How does a binder grip a surface where oily patches lie among charges of both signs? This site, on an MRH domain of the human cation-independent mannose-6-phosphate receptor, mixes aromatic side chains, arginines and aspartates across its strands and loops. Covering the oily parts releases water, but burying a charge without a partner costs energy.

The target sequence was: VDCQVTDLAGNEYDLTGLSTVRKPWTAVDTSVDGRKRTFYLSVCNPLPYIPGCQGSAVGSCLVSEGNSWNLGVVQMSPQAAANGSLSIMYVNGDKCGNQRFSTRITFECAQISGSPAFQLQDGCEYVFIWRTVEACPV

The starting binder was this 118-residue nanobody: ELQLVESGGGLVQAGGSLTVSCAASGFTLVNYNVHWSRQAPGKERELVATIETIGGIYYADTVKGRFTISRDNAKNTLYLQMNSLKPEDTAMYYCAREGRISPGELYWGQGTQVTVSG

The predicted pose of the binder on its target:
Amino acid sequence: VDCQVTDLAGNEYDLTGLSTVRKPWTAVDTSVDGRKRTFYLSVCNPLPYIPGCQGSAVGSCLVSEGNSWNLGVVQMSPQAAANGSLSIMYVNGDKCGNQRFSTRITFECAQISGSPAFQLQDGCEYVFIWRTVEACPV
Amino acid sequence: ELQLVESGGGLVQAGGSLTVSCAASGFTLVNYNVHWSRQAPGKERELVATIETIGGIYYADTVKGRFTISRDNAKNTLYLQMNSLKPEDTAMYYCAREGRISPGELYWGQGTQVTVSG
């Protein structure tokens, strides 16, 4: 999908530098009962092949204890909120209760080469924070 | 308005069985990771059982084989079936939901007392 976005104030953003598919971006978290969870995330382009992360155009994948789940597919371009913050939404993941898993990545402009960090799971939506110079206006 | 209301606590003899319930409102329970925890007098709250959205079920070592967590989607209610109860299981039992408060925080119910005599 298109990896460029303009906010309502006219600031331009380009996340193409994060859309490299050579290696997927990763984030790690520990569940309430102490089990390790590994997330694989893409930016604008689908993830490369990851065993068990089946489906077309997967953008977010959870791996835990030898199993994996599609947490949303790449269908939408990055969005800029009214406050200028950037986000990516991956939707239509695997079944989650009466909904489907989804992923939200919130980017913050920072003068660092950062990576995604797991923030929280809000029901069927997995939320990540990503502080990176790539999220600064161009 | 989010609410979690526990019920079904009471006095039971050692070796007996009891089911506690947690009625959820303001959200769809099956879409969230949900937990049972308990707190005995003078002790820290401890995790007892978990049902996750990915299908995982977890029990604390102290209750494995005796307790069963389950849910009824139509009633939007979480259950904890407790068998072979021991005096050490005496505690206030709370249900909890993950998400959307603060990172790492749970939304808690008010609790229901379980007292095991004998």
């Amino acid at each position: 999908v298109d990896c460029q976005v303009t906010d309502l104030a006219g600031n331009e953003y380009d996340l193409t530098g994060l859309s490299t598919v050579r290696k997927p971006w990763t984030a790690v978290d520990t569940s309430v009962d102490g089990r390790k969870r590994t997330f694989y995330l893409s930016v604008c382009n689908p993830l490369p092949y990851i065993p068990g992360c089946q489906g077309s155009a997967v953008g977010s994948c959870l791996v835990s204890e030898g199993n994996s789940w599609n947490l949303g597919v790449v269908q939408m371009s990055p969005q800029a909120a009214a406050n200028g913050s950037l986000s990516i939404m991956y939707v239509n993941g695997d079944k989650c209760g009466n909904q489907r898993f989804s992923t939200r990545i919130t980017f913050e402009c920072a003068q660092i080469s950062g990576s995604p960090a797991f923030q929280l799971q809000d029901g069927c939506e997995y939320v990540f924070i990503w502080r990176t110079v790539e999220a600064c206006p161009v | 308005e989010l609410q979690l209301v526990e019920s079904g606590g009471g006095l039971v003899q050692a070796g007996g069985s009891l089911t506690v319930s947690c009625a959820a409102s303001g959200f769809t329970l099956v879409n969230y990771n949900v937990h049972w925890s308990r707190q005995a007098p003078g002790k820290e709250r401890e995790l007892v059982a978990t049902i996750e959205t990915i299908g995982g079920i977890y029990y604390a070592d102290t209750v494995k084989g005796r307790f069963t967590i389950s849910r009824d989607n139509a009633k939007n209610t979480l259950y904890l079936q407790m068998n072979s109860l021991k005096p050490e299981d005496t505690a206030m039992y709370y249900c909890a939901r993950e998400g959307r408060i603060s990172p790492g925080e749970l939304y808690w119910g008010q609790g229901t007392q379980v007292t095991v005599s004998g």

Numbering runs sequentially along each chain, without an antibody scheme. Every structure and binding change here was predicted by computer, and none was measured. Each candidate was built on the best design so far, which I'll call the template.

## Candidate 1: Gly99Arg

Gly99, in the binder's CDR3, only grazed target Gln121 and Asp122. With arginine there, predicted engagement of the target waned. Arg99 merely brushed Gln121, so it probably added bulk without a useful partner, although binder Tyr58 gained contacts with target Arg35 and Glu65.

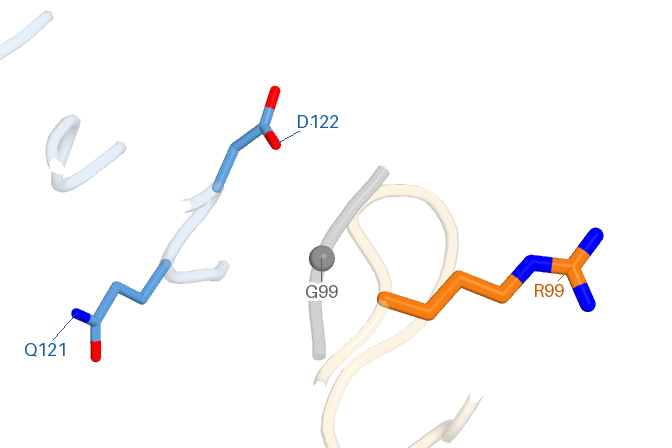
Gly99Arg is shown with the old side chain in gray, the new in orange, and target Gln121 and Asp122 in blue. In every panel, a dashed line is a polar contact in that particular model; a bond that most other predictions lack is treated as absent in the text.

## Candidate 2: Thr53His

In CDR2, Thr53 rested against target Cys96 and Phe101 and hydrogen-bonded to Gln121. In this model, histidine left the binder far worse at binding. No reliable pose emerged, perhaps because the ring was too large for threonine's niche.

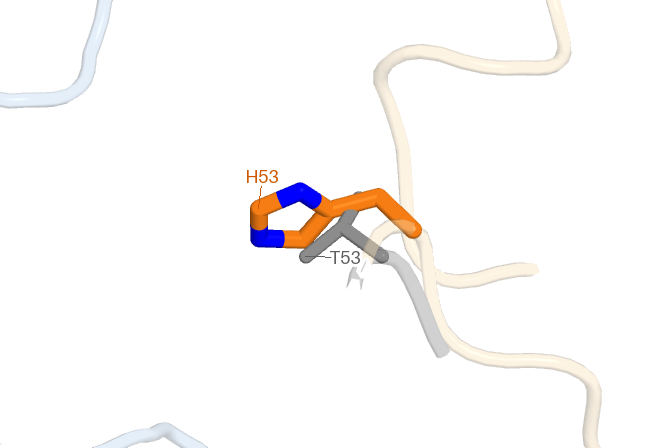
Thr53His is shown with the template overlaid on the new pose.

## Candidate 3: Tyr32Lys

Tyr32, in CDR1, lay against target Asp122 and Gly123. The prediction put the lysine variant far behind the template. The binder could not be placed with confidence, suggesting that a positive charge near aspartate was no substitute for the ring.

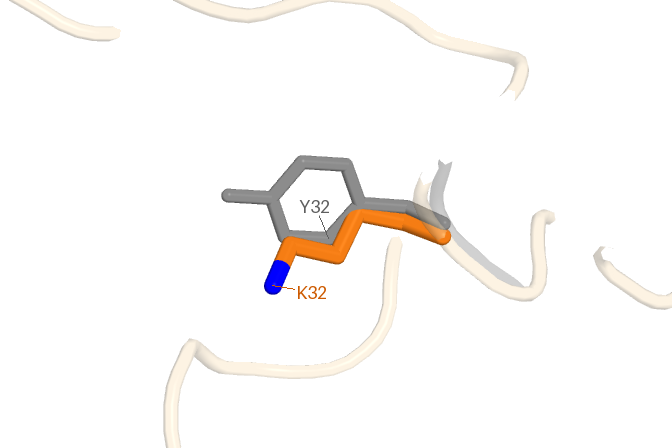
Tyr32Lys is shown with the template superposed on the new pose.

## Candidate 4: Glu105Tyr

Glu105, in CDR3, had no consistent partner on the target. The modeled complex suggested that tyrosine tightened binding slightly, and this became the template. Tyr105 leaned on target Leu120, plausibly covering some oily surface, and binder Arg100 gained a backbone hydrogen bond to target Asp122.

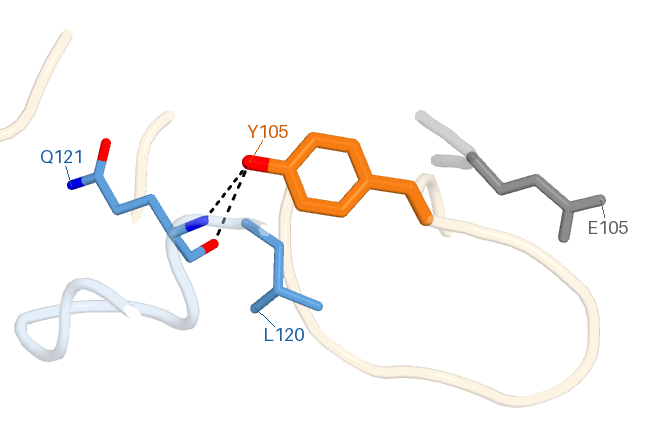
Glu105Tyr appears beside target Leu120 and Gln121.

## Candidate 5: Thr50Asn

Thr50, in CDR2, scarcely reached target Asp33. The asparagine variant was computed to bind more strongly and took over as template. Asn50 hydrogen-bonded to Asp33, probably because its amide reached farther than the old hydroxyl. That apparently outweighed the loss of binder His35's contact with target Val32.

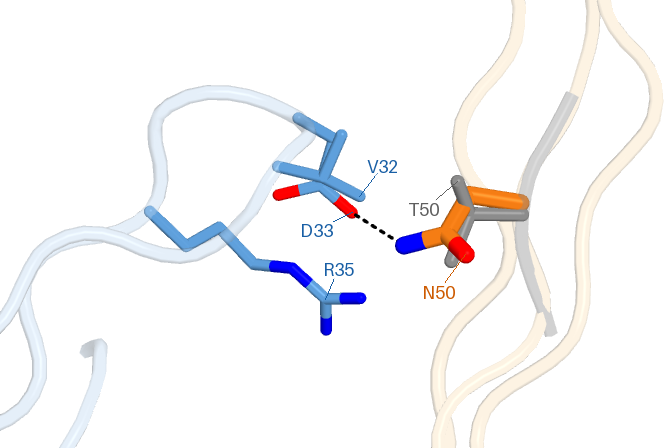
Thr50Asn appears with target Val32, Asp33 and Arg35.

## Candidate 6: Ile54Lys

Ile54, in CDR2, nestled among target Leu62, Trp69 and Phe101. With lysine, predicted engagement fell sharply. There was no trustworthy pose, and the likely reason was the cost of pushing a charge into a hydrophobic patch.

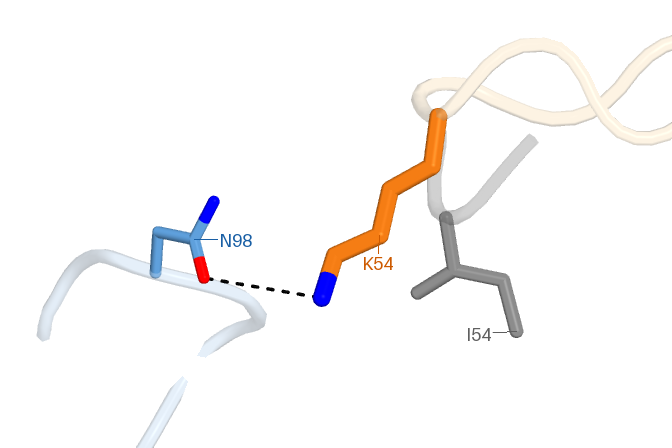
Ile54Lys is shown with target Asn98, the template overlaid on the new pose.

## Candidate 7: Tyr105Ile

Back in CDR3, Tyr105 lay against target Leu120. Isoleucine appeared to make the modeled binder much worse. Ile105 found no lasting contact, while binder Arg100 lost its backbone bond to target Asp122 and sat near the like charge of target Arg104. Hydrophobicity alone seemed insufficient without a ring's reach.

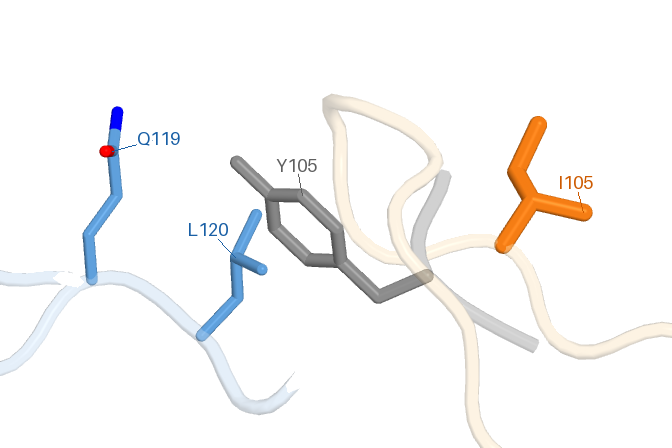
Tyr105Ile appears with target Gln119 and Leu120.

## Candidate 8: Glu52Leu

Glu52, in CDR2, had mixed company: it sat near the target's negative Asp33 but formed salt bridges with its Arg35 and Arg37. The leucine variant was predicted to trail the template badly. No dependable pose was found, so pairing with arginine probably mattered more than relief from repulsion.

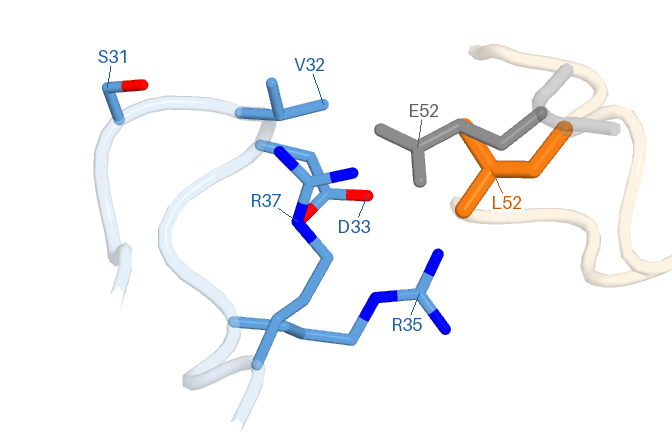
Glu52Leu appears with target Ser31, Val32, Asp33, Arg35 and Arg37.

## Candidate 9: Tyr105Trp

Here binder Tyr105, resting on target Leu120, gave way to a larger aromatic. The modeled complex suggested essentially unchanged binding, and the template kept tyrosine. Trp105 also covered Leu120, and binder Asn50 picked up target Val32. Either ring apparently reached far enough.

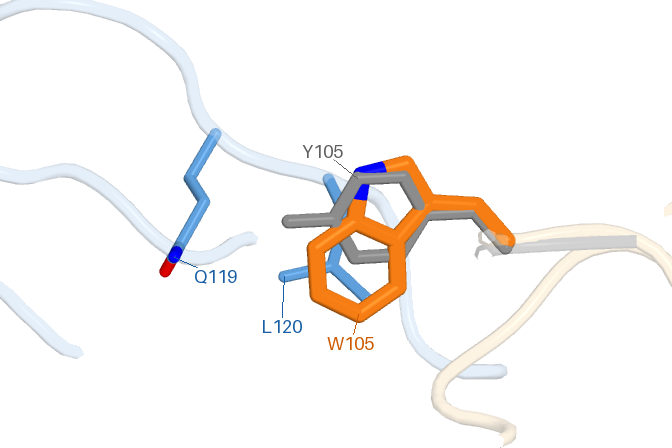
Tyr105Trp appears beside target Gln119 and Leu120.

## Candidate 10: Tyr32Ser

Serine replaced the CDR1 tyrosine that covered target Asp122 and Gly123. This binder was computed to bind far more weakly, with no convincing pose. Since neither serine nor lysine could stand in, tyrosine's broad face was probably what counted.

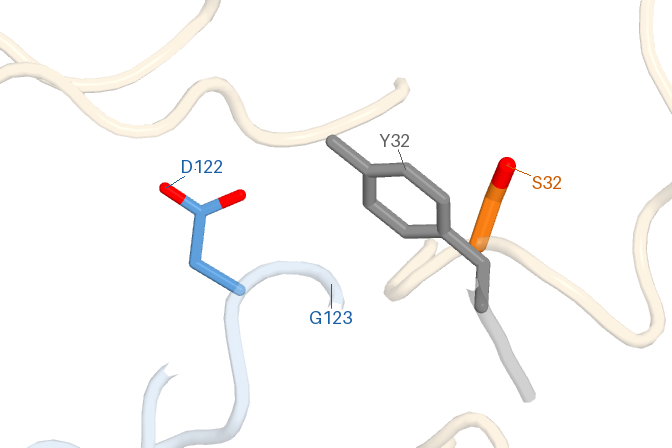
Tyr32Ser appears with target Asp122 and Gly123.

## Candidate 11: Gly56Glu

Gly56, in CDR2, just skimmed target Arg35. With glutamate, predicted engagement dropped steeply. You might have expected a salt bridge, but the pose was too uncertain to explain the result. Repulsion from nearby acids, such as binder Glu52 or target Glu65, was one possibility.

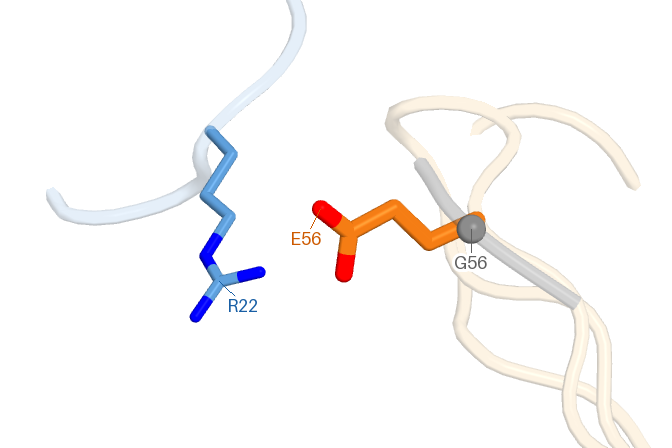
Gly56Glu is shown with target Arg22, the template superposed on the new pose.

## Candidate 12: Tyr58Met

Tyr58, in CDR2, pressed against target Asp33. In this model, methionine left binding much poorer. Met58 still touched Asp33, but binder Leu47 and Asn50 lost their hold on it, and binder Arg100 stopped packing against target Asp122. New contacts with target Val32 and Gln121 did not compensate. The ring may have helped position its neighbors.

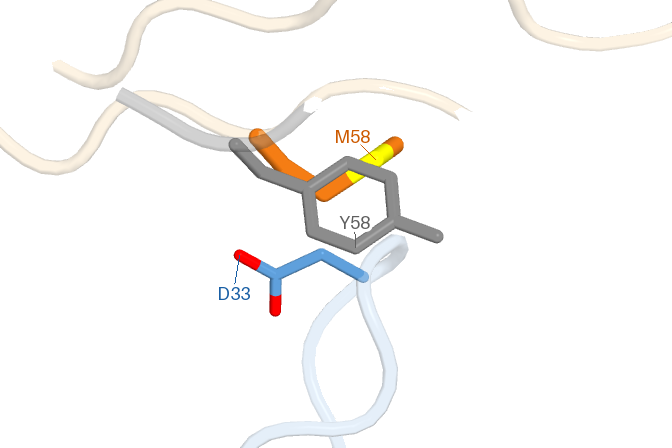
Tyr58Met appears beside target Asp33.

## Candidate 13: Gly56Ser and Leu106Phe

Gly56 in CDR2 hardly met target Arg35, and Leu106 in CDR3 had no stable target contact. The double mutant was predicted to come out slightly ahead, and both mutations entered the template. Ser56 hydrogen-bonded to Arg35, while Phe106 settled against target Val32. Either contact could have helped, as neither mutation was tried alone.

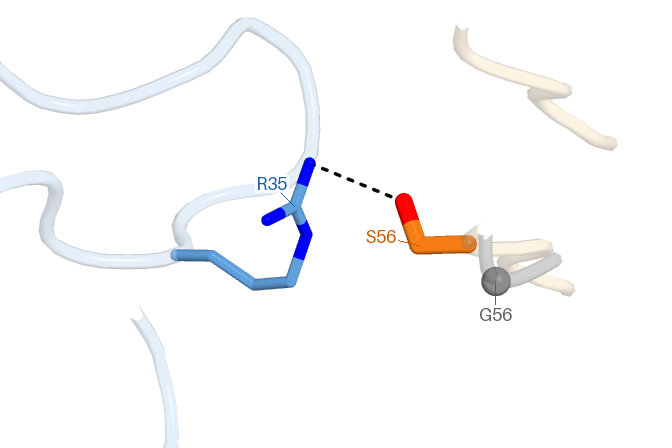
Gly56Ser appears beside target Arg35.

## Candidate 14: Asn31Leu

Asn31, in CDR1, hydrogen-bonded to the side chain and backbone of target Asn98. It also touched target Gln99 and Cys124, bonding backbone to backbone with the latter. The modeled complex suggested that leucine loosened binding. Leu31 fitted against target Gly97, Gln99 and Cys124, but the hydrogen bonds vanished, as did binder Glu52's salt bridge to target Arg35, among other contacts. Packing apparently could not replace the amide's polar bonds.

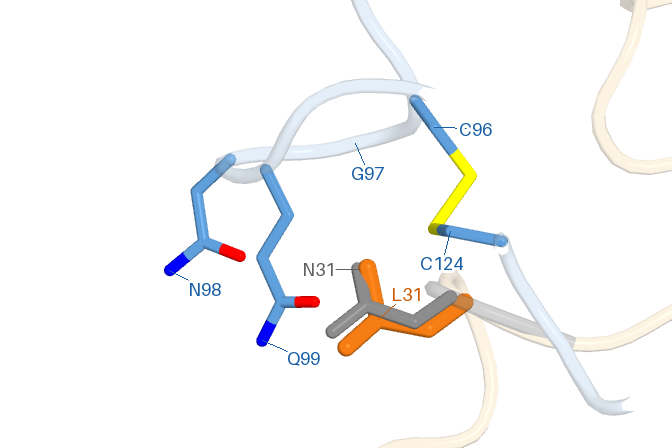
Asn31Leu appears with target Cys96, Gly97, Asn98, Gln99 and Cys124.

## Candidate 15: Thr28Asp and Ser56Arg

Thr28 in CDR1 brushed target Asn98, and Ser56 in CDR2 hydrogen-bonded to target Arg35. This candidate was computed to bind about as strongly as the template, which stayed. Asp28 hydrogen-bonded to Asn98, while Arg56 hydrogen-bonded to target Ser64 and formed a salt bridge with Glu65. But Arg56 also lay against the positive Arg35, which lost its bridge to binder Glu52. Gains and losses may have canceled.

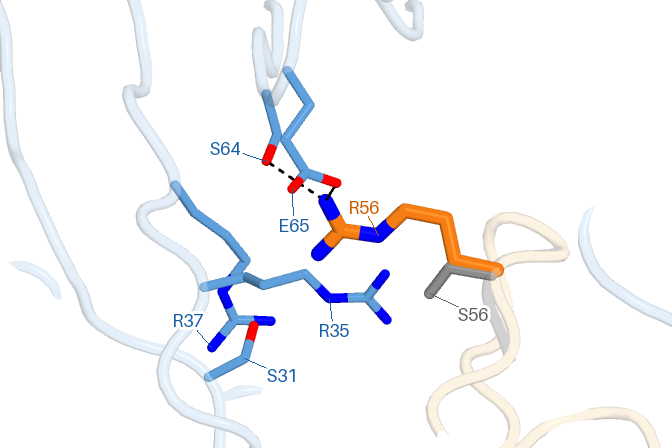
Ser56Arg appears with target Ser31, Arg35, Arg37, Ser64 and Glu65.

## Candidate 16: Ile54Val and Ser56Leu

In the template's CDR2, Ile54 touched target Trp69 and Phe101, and Ser56 bonded to target Arg35. Predicted engagement persisted roughly unchanged, and neither mutation was kept. Val54 retained both aromatic contacts and added a backbone hydrogen bond to Trp69, while Leu56 spread over target Arg35, Glu65 and Trp69. CDR3 contacts shifted too: Glu98 paired with target Arg37, and Tyr105 left target Leu120. The exchange looked even, though the mutations' separate effects were unknown.

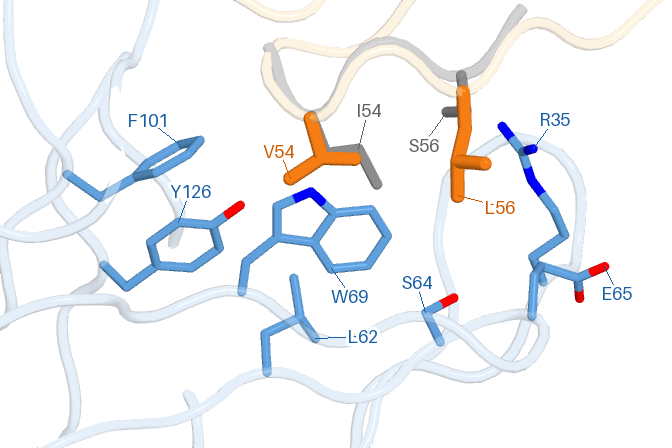
Ile54Val and Ser56Leu appear with target residues including Arg35, Glu65, Trp69 and Phe101.

## Candidate 17: Ile54Phe

Next, phenylalanine replaced binder Ile54 beside the rings of target Trp69 and Phe101. In this model, it left the binder far worse off. Phe54 met target Leu62 and Trp69, but both it and binder Thr53 lost Phe101. Hydrogen bonds from binder Asn31 to target Cys124 and from binder Ser56 to target Arg35 also went. The bulkier ring probably nudged the binder out of its seat.

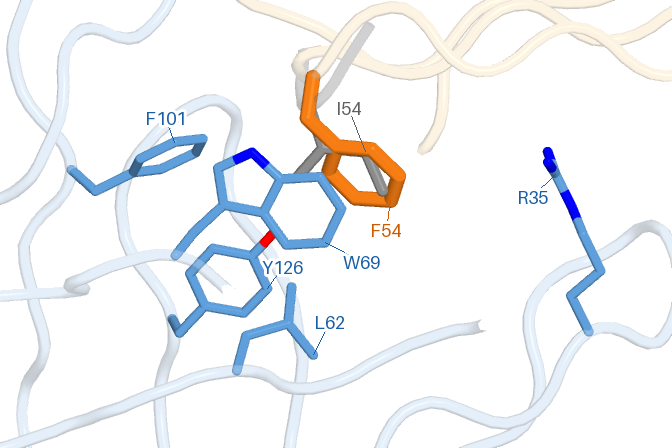
Ile54Phe appears with target Arg35, Leu62, Trp69, Phe101 and Tyr126.

## Candidate 18: Arg100Gly

Arg100, in CDR3, lay along target Asp122 and made a backbone hydrogen bond to it. The glycine variant was predicted to finish far behind the template. Gly100 only grazed target Leu120, Gln121 and Asp122, and binder Asn31, Asn50 and Ser56 lost hydrogen bonds. Removing the side chain may have cost both packing and loop rigidity.

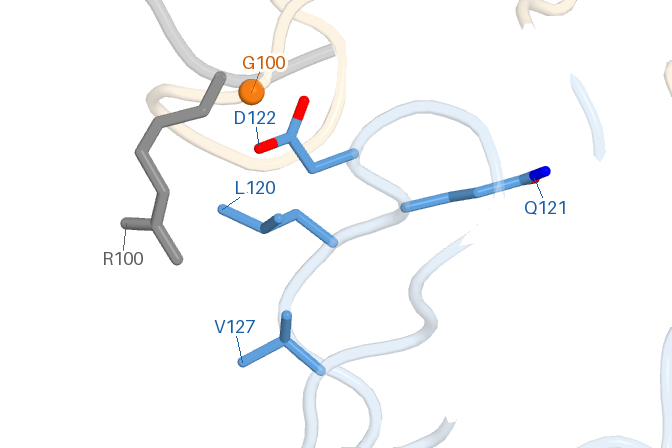
Arg100Gly appears with target Leu120, Gln121, Asp122 and Val127.

## Candidate 19: Asn33Trp

Asn33, in the binder's CDR1, hydrogen-bonded to target Gln121. Modeling suggested that tryptophan loosened binding greatly. No credible pose remained, most likely because the indole could not fit where a small amide had been.

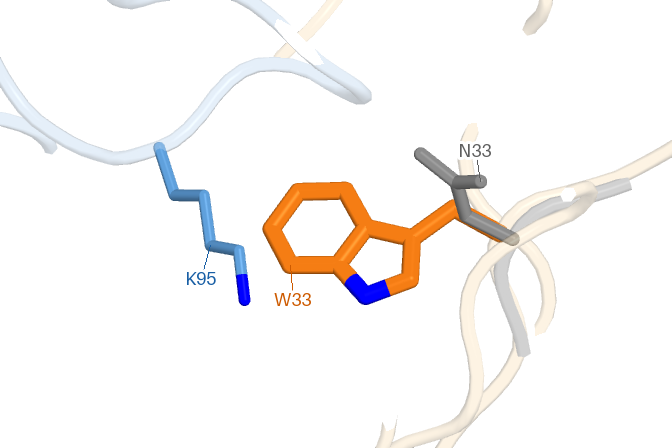
Asn33Trp is shown with target Lys95, the template overlaid on the new pose.

## The design and its lessons

The best design was candidate 13, which carried Thr50Asn, Gly56Ser, Glu105Tyr and Leu106Phe. It was predicted to bind far better than the starting nanobody, and its interface was modeled with confidence.

Its sequence was: ELQLVESGGGLVQAGGSLTVSCAASGFTLVNYNVHWSRQAPGKERELVANIETIGSIYYADTVKGRFTISRDNAKNTLYLQMNSLKPEDTAMYYCAREGRISPGYFYWGQGTQVTVSG

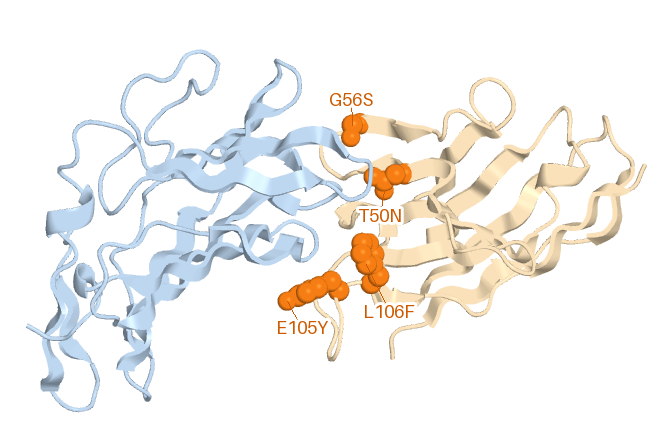
The whole final complex shows the target in pale blue and the binder in pale orange, with the mutated side chains as orange spheres.

So what did this target want from a binder? In CDR1, the predictions favored small amides at 31 and 33, bonding to target Asn98 and Gln121, with tyrosine between them covering target Asp122 and Gly123.

In CDR2, they favored compact side chains against target Phe101: threonine at 53 and a branched hydrophobe at 54. Around target Asp33 and Arg35, they favored asparagine at 50, glutamate at 52 and tyrosine at 58. Binder position 56 accommodated serine, arginine or leucine, each alongside another mutation, but not glutamate.

In CDR3, they favored glycine at 99, arginine at 100 against target Asp122, and an aromatic ring at 105 over target Leu120. Phenylalanine at 106, against target Val32, possibly helped.

The changes to avoid, on these predictions, were added bulk at binder positions 33, 53 and 99, a charge or a ring at 54, loss of the rings at 32, 58 and 105, and oily replacements for the polar partners at 31 and 52. The predicted gains came from leaving the established contacts largely intact and giving underused positions a side chain suited to the target surface beside them.